Side-chain replacements in a nanobody directed at LSm8

The surface of U6 snRNA-associated Sm-like protein LSm8 (Amniota) covered by this 126-residue nanobody consists mainly of β-strands, bordered by loops and part of a helix. All structures and binding effects described here are computed predictions, not measurements.

Target sequence: MTSALENYINRTVAVITSDGRMIVGTLKGFDQTINLILDESHERVFSSSQGVEQVVLGLYIVRGDNV

Starting binder: EVQLLESGGGEVQPGGSLRLSCAASGFSVSTSFASWYRQAPGKQREWVSTIQLNGVLDNAESVKGRFTISRDNAKNTLYLQMSSLRAEDTAVYYCAAVSSWIVLVDDDPDNVYQYWGQGTLVTVKP

Predicted structure:
């Protein structure tokens, strides 16, 4: 599994977390427990009040236990 | 093979109701991020409604209070219940889903959906 993530390094990915969030960014690194480092990231938020909105996160770590 | 198959479209008078169905195969809707989109002739495809992994529902402002997304896990099917239909709701309606926890979006960072249906036409008569 982690060898497949090597192909995603420096690529733009969308990560769907177990708590339902969608985080988009450039994958800069990961570890063997699948913690991810995303650069230039944003959360894509779907809401009636704002429609489809991108909330800037910048450099963001997605925890491996949240994927 | 993964497929999404929409049905339920048709002609309806203003103020009427329709229920669209999106039958999924090859993955489970119960743990998918899924949405409905629509595209009127000559217009860009627009977001309509989303159901998140945890069951949170959201609708675009233009359909709020009139459209409701849902899913039936036993039938592995997504629905869009449409009511109080208006002429501006005339469009081809598409369901879309992502079942993977990570996807490449290099070529279109705004398009994360792995699967799209063929579309079903809804026409609201004048």
């Amino acid at each position: 599994m982690t060898s497949a993530l090597e192909n995603y390094i420096n690529r733009t990915v969308a990560v769907i977390t177990s708590d339902g969030r969608m985080i988009v960014g450039t994958l800069k690194g990961f570890d063997q427990t699948i913690n991810l480092i995303l650069d230039e990231s944003h959360e894509r938020v779907f809401s009636s009040s704002q429609g489809v909105e991108q909330v800037v996160l910048g450099l963001y770590i997605v925890r491996g236990d949240n994927v | 093979e993964v497929q999404l198959l929409e049905s339920g479209g048709g002609e309806v008078q203003p103020g009427g109701s329709l229920r669209l169905s999106c039958a999924a195969s090859g993955f489970s809707v119960s743990t998918s991020f899924a949405s409905w989109y629509r595209q009127a002739p000559g217009k860009q495809r627009e977001w309509v409604s989303t159901i998140q992994l945890n069951g949170v529902l959201d609708n675009a402002e233009s359909v709020k209070g009139r459209f409701t997304i849902s899913r039936d896990n036993a039938k592995n099917t997504l629905y869009l219940q449409m009511s109080s239909l208006r002429a501006e709701d005339t469009a081809v309606y598409y369901c879309a889903a992502v079942s993977s926890w990570i996807v490449l979006v290099d070529d279109d960072p705004d398009n994360v959906y792995q699967y799209w249906g063929q579309g079903t036409l809804v026409t609201v008569k004048p």

Numbering is sequential along each chain, without an antibody scheme. Each round modifies the baseline, the best design so far, and is compared with it.

In round 1, the binder bearing L53T in CDR2 is predicted to outperform the baseline. Leucine rests against target I16, whereas threonine only grazes I16, T17 and G20, and binder D110 loses its salt bridge to target R44. These contacts do not explain the gain. L53T is carried forward.

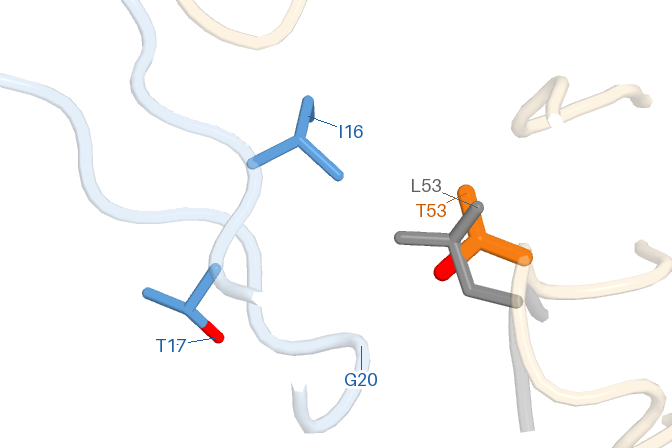
L53T beside target I16, T17 and G20, with the old side chain gray, the new one orange and target residues blue. Dashes in these pictures mark polar contacts in a single prediction; some don't hold up in repeat predictions, and the text doesn't count them.

In round 2, predicted affinity after V98W in CDR3 is sharply reduced. Valine contacts target I16; tryptophan spreads over A14, V15, I16 and M22. Although contacts also form elsewhere, binder V103 stops packing against target A14, suggesting that the bulky ring disturbs the fit of CDR3. Valine stays.

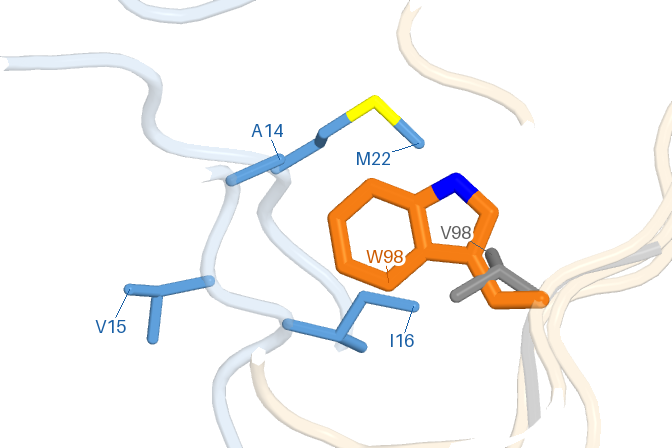
V98W with target A14, V15, I16 and M22.

The main point about S100T, in round 3, is that it leaves the modelled interaction essentially alone. Either CDR3 side chain merely brushes target I16, so the extra methyl group has little to engage. It is not kept.

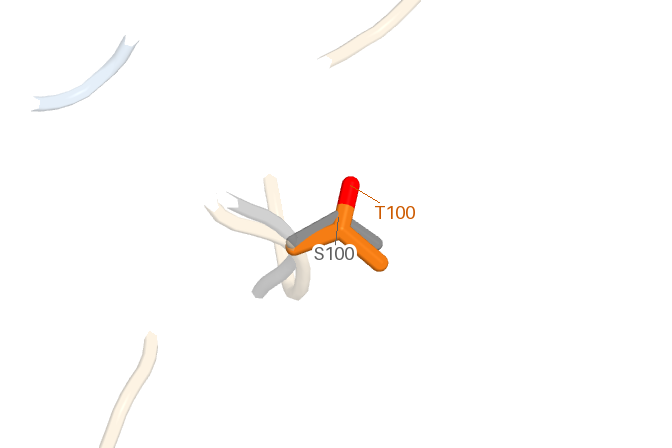
S100T, with no target residue near enough to draw.

In round 4, the Q52R form is predicted to perform better than the baseline. This CDR2 glutamine scarcely reaches target G20, while arginine lies against it and hydrogen-bonds to the backbone of target F46. A longer hydrogen-bond donor plausibly spans the gap better. Q52R joins the baseline.

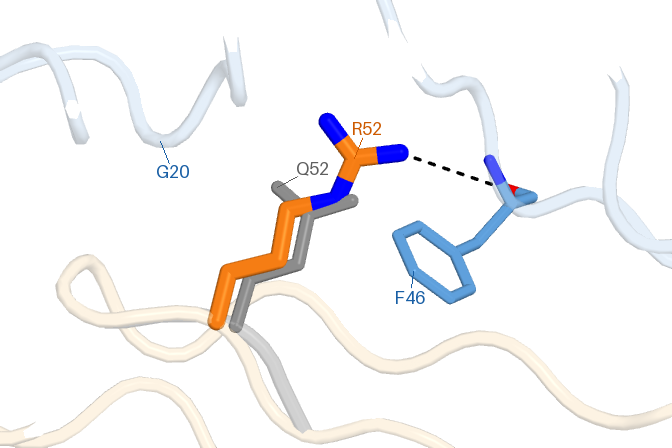
Q52R with target G20 and F46.

Round 5 pairs D58N with N59Y in CDR2; computed binding is preserved. Binder position 58 stays against target F46 and adds a hydrogen bond to its backbone. Position 59, previously in marginal contact, forms a main-chain hydrogen bond with target S48. Such bonds may only replace bonds to water, and neither replacement is kept.

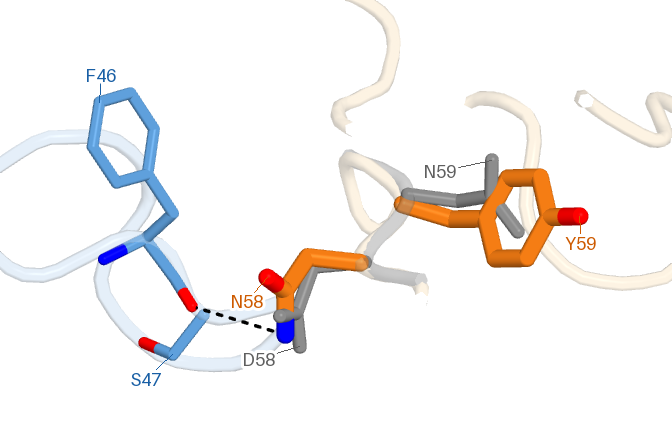
D58N and N59Y with target F46 and S47.

In round 6, the effect of V112T in CDR3 is to leave predicted binding much as it was. Threonine, similar to valine in shape, maintains contact with target A14 and M22. It adds a hydrogen bond to target R44, while binder W101 loses contact with target V15. The baseline stands.

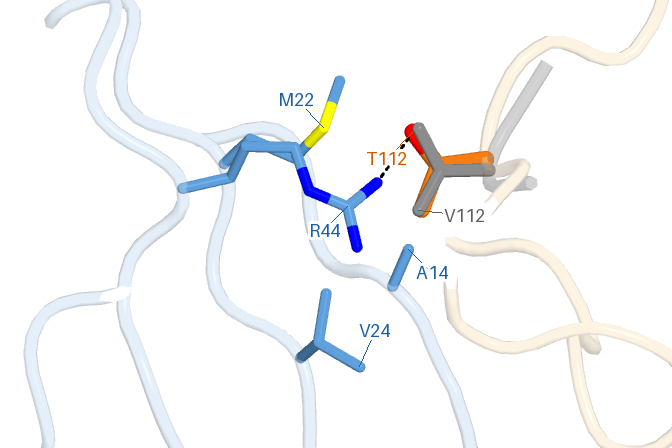
V112T with target A14, M22, V24 and R44.

In round 7, the binder bearing A34M and N54T outperforms the baseline in the predictions. Neither residue at CDR1 position 34 touches the target consistently. At CDR2 position 54, packing against target D19 replaces a hydrogen bond to its backbone, and binder R52 loses its G20 packing and F46 bond with the target. The contacts offer no clear explanation, and neither replacement can be credited alone. Both are carried forward.

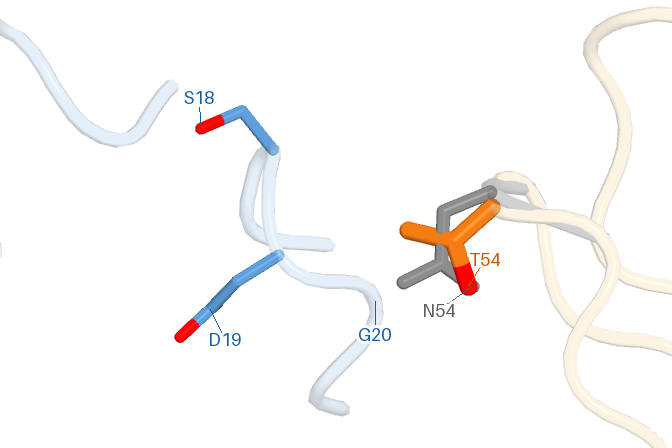
N54T with target S18, D19 and G20.

In round 8, expected affinity after I102G and D110T in CDR3 is greatly reduced. Glycine gives up isoleucine's packing against target Y8, V13 and V15, and position 110 loses its backbone hydrogen bond to target R44. Binder W101 also loses its hold on target I16, I34 and V67. A flexible glycine could loosen this whole segment, although the two effects are not separated. Both replacements are dropped.

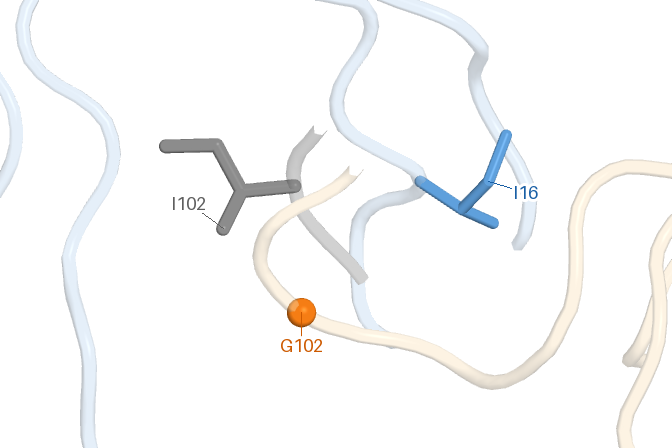
I102G near target I16, with the old binder laid onto the new pose.

The main point about R52L, in round 9, is that it strongly weakens the predicted interaction. In the current baseline, arginine hydrogen-bonds to the backbone of target G20; leucine touches that residue but has no side-chain donor. Together with round 4, this suggests that the site rewards both reach and hydrogen bonding. Arginine stays.

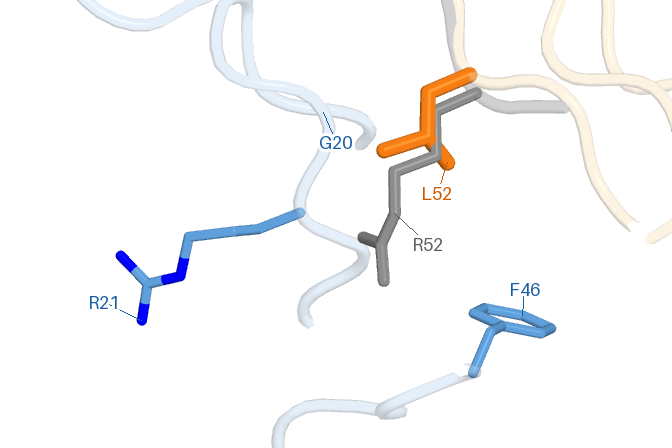
R52L with target G20, R21 and F46.

In round 10, the V105I form is computed to perform on a par with the baseline. This CDR3 position keeps its main-chain bond to target T12 and its packing against T12 and V13. Isoleucine also reaches target A14 and V24, without evident benefit, and is not adopted.

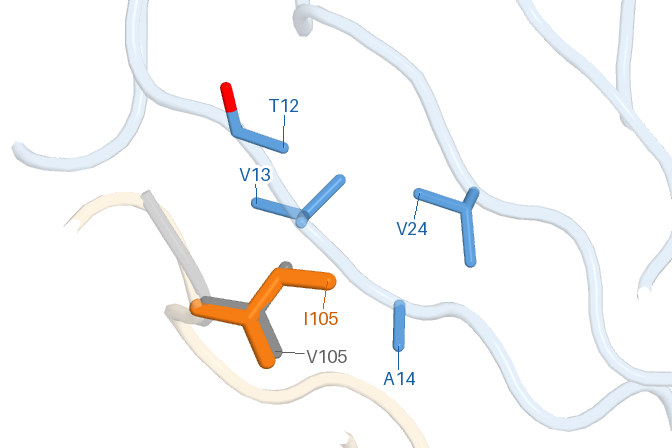
V105I with target T12, V13, A14 and V24.

Round 11 introduces S100L; modelled binding is preserved. Leucine, like serine, only skims target I16, although binder T53 now settles against that residue. Position 100 appears tolerant because its side chain hardly engages the target. Serine remains.

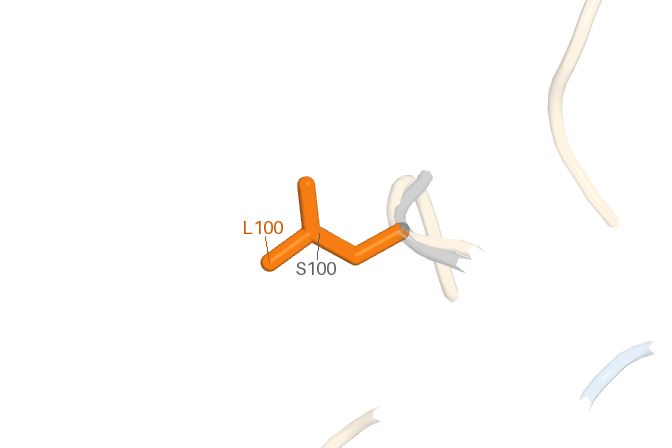
S100L, with no target residue within drawing distance.

In round 12, the effect of W101M in CDR3 is to reduce predicted binding. Tryptophan covers target L5, V15, I34 and V67, of which methionine retains only V67. The main-chain bond to target I16 survives, but binder V103 loses its packing against target A14. Methionine seems too slender for this broad hydrophobic patch and is not kept.

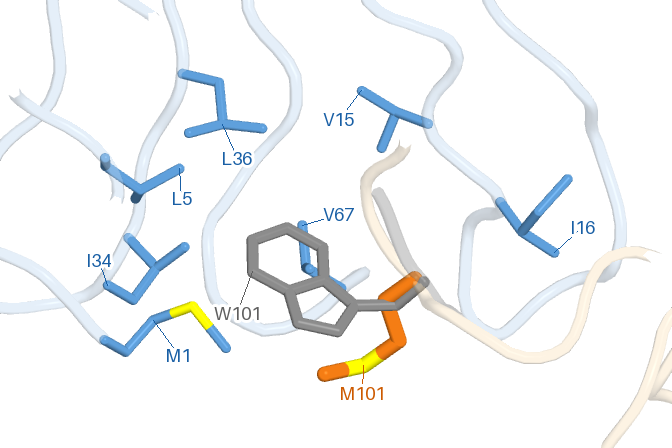
W101M with target residues including L5, V15, I16, I34 and V67.

In round 13, the binder bearing P109E in CDR3 is predicted to perform like the baseline. Its backbone still hydrogen-bonds to target R44, and glutamate adds contact with target T12 and V24. The proline ring thus seems dispensable, but the baseline is unchanged.

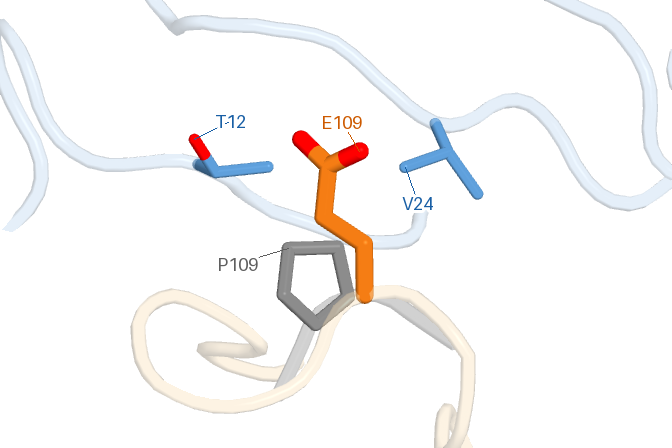
P109E with target T12 and V24.

In round 14, computed affinity after R52N and V112D is much reduced. The shorter asparagine loses the bond to target G20. Aspartate leaves target A14 and M22 for V24, a hydrogen bond to H42 and a salt bridge with R44, while binder W101, V103 and D106 each lose some packing. Lost reach and a charge at a nonpolar site could both contribute. Neither replacement is kept.

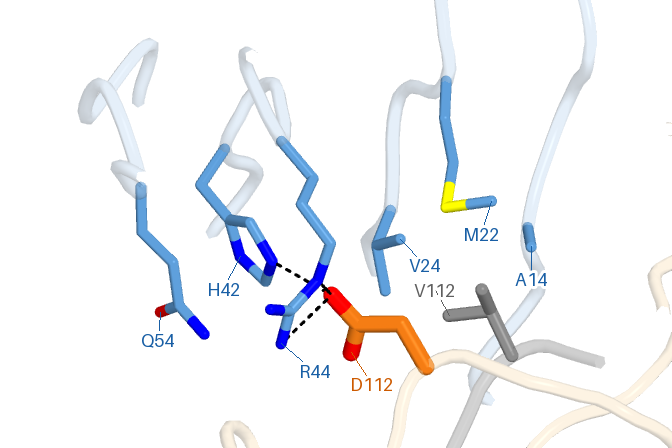
V112D with target A14, M22, V24, H42, R44 and Q54.

The main point about T54Y with D110Y, in round 15, is that the pair greatly weakens the modelled interaction. Binder Y54 keeps threonine's contact with target D19, and also lies against target S18 and hydrogen-bonds to its backbone. Position 110 retains its backbone bond to target R44. The contacts do not account for the loss, and both replacements are discarded.

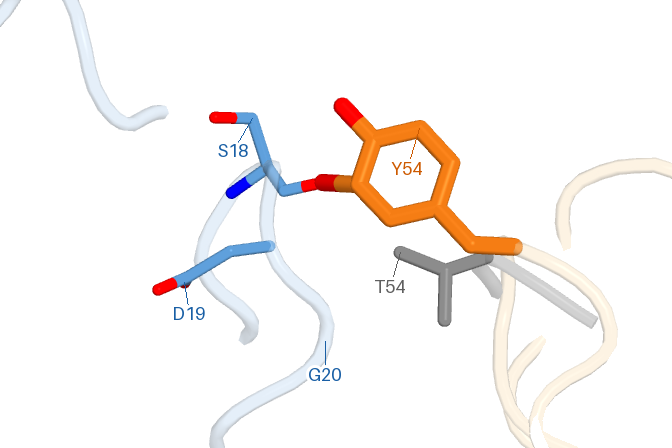
T54Y with target S18, D19 and G20.

In round 16, the form with I102Y and D106T in CDR3 is predicted to perform far worse than the baseline. Tyrosine keeps target Y8 and V15 but trades V13 for L5. Threonine forfeits aspartate's salt bridge with target R11, along with the packing and main-chain bond at target T12. Added bulk, lost charge or both may be responsible. The pair is dropped.

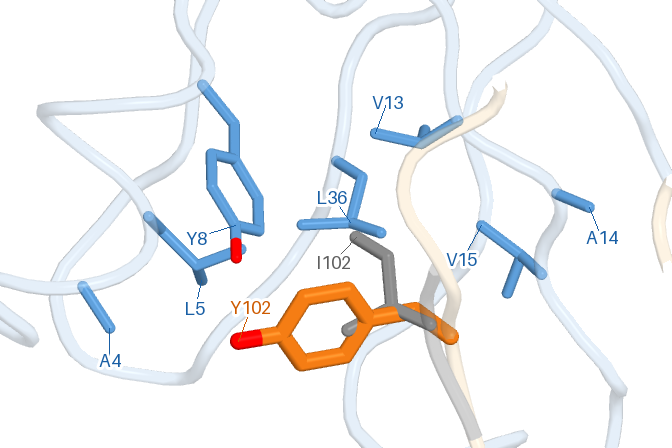
I102Y with target residues including L5, Y8, V13 and V15.

The best design overall is that of round 7, carrying A34M, Q52R, L53T and N54T. It is predicted to bind far better than the starting binder, and its interface is modelled with confidence.

Final binder: EVQLLESGGGEVQPGGSLRLSCAASGFSVSTSFMSWYRQAPGKQREWVSTIRTTGVLDNAESVKGRFTISRDNAKNTLYLQMSSLRAEDTAVYYCAAVSSWIVLVDDDPDNVYQYWGQGTLVTVKP

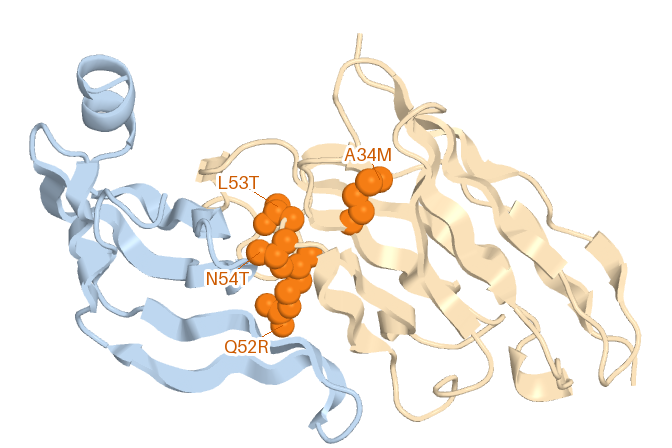
The final complex, with the target pale blue, the binder pale orange and side chains that differ from the start as orange spheres.

The predictions favor a binder whose CDR3 pairs, backbone to backbone, with the target strand at T12, A14 and I16. Along it, they favor a broad aromatic at binder position 101, facing target L5, V15, I34 and V67, and compact side chains at 98 and 112. Branched hydrophobic residues occupy binder positions 102 to 105, and an acidic residue at 106 complements target R11, although the evidence for 102 and 106 comes only from paired replacements. Outside CDR3, binder F33, W47 and D58 gather around target F46, and the preferred residues are a long hydrogen-bond donor at 52, threonine at 53, and threonine at 54 together with methionine at 34.

The predictions disfavor tryptophan at binder position 98, leucine at 52 and methionine at 101. Paired replacements also caution against glycine or tyrosine at 102, aspartate at 112, loss of the acid at 106 or 110, and tyrosine at 54. Positions 100, 105 and 109 tolerate the replacements tried, and extra contacts alone do not reliably improve predicted binding.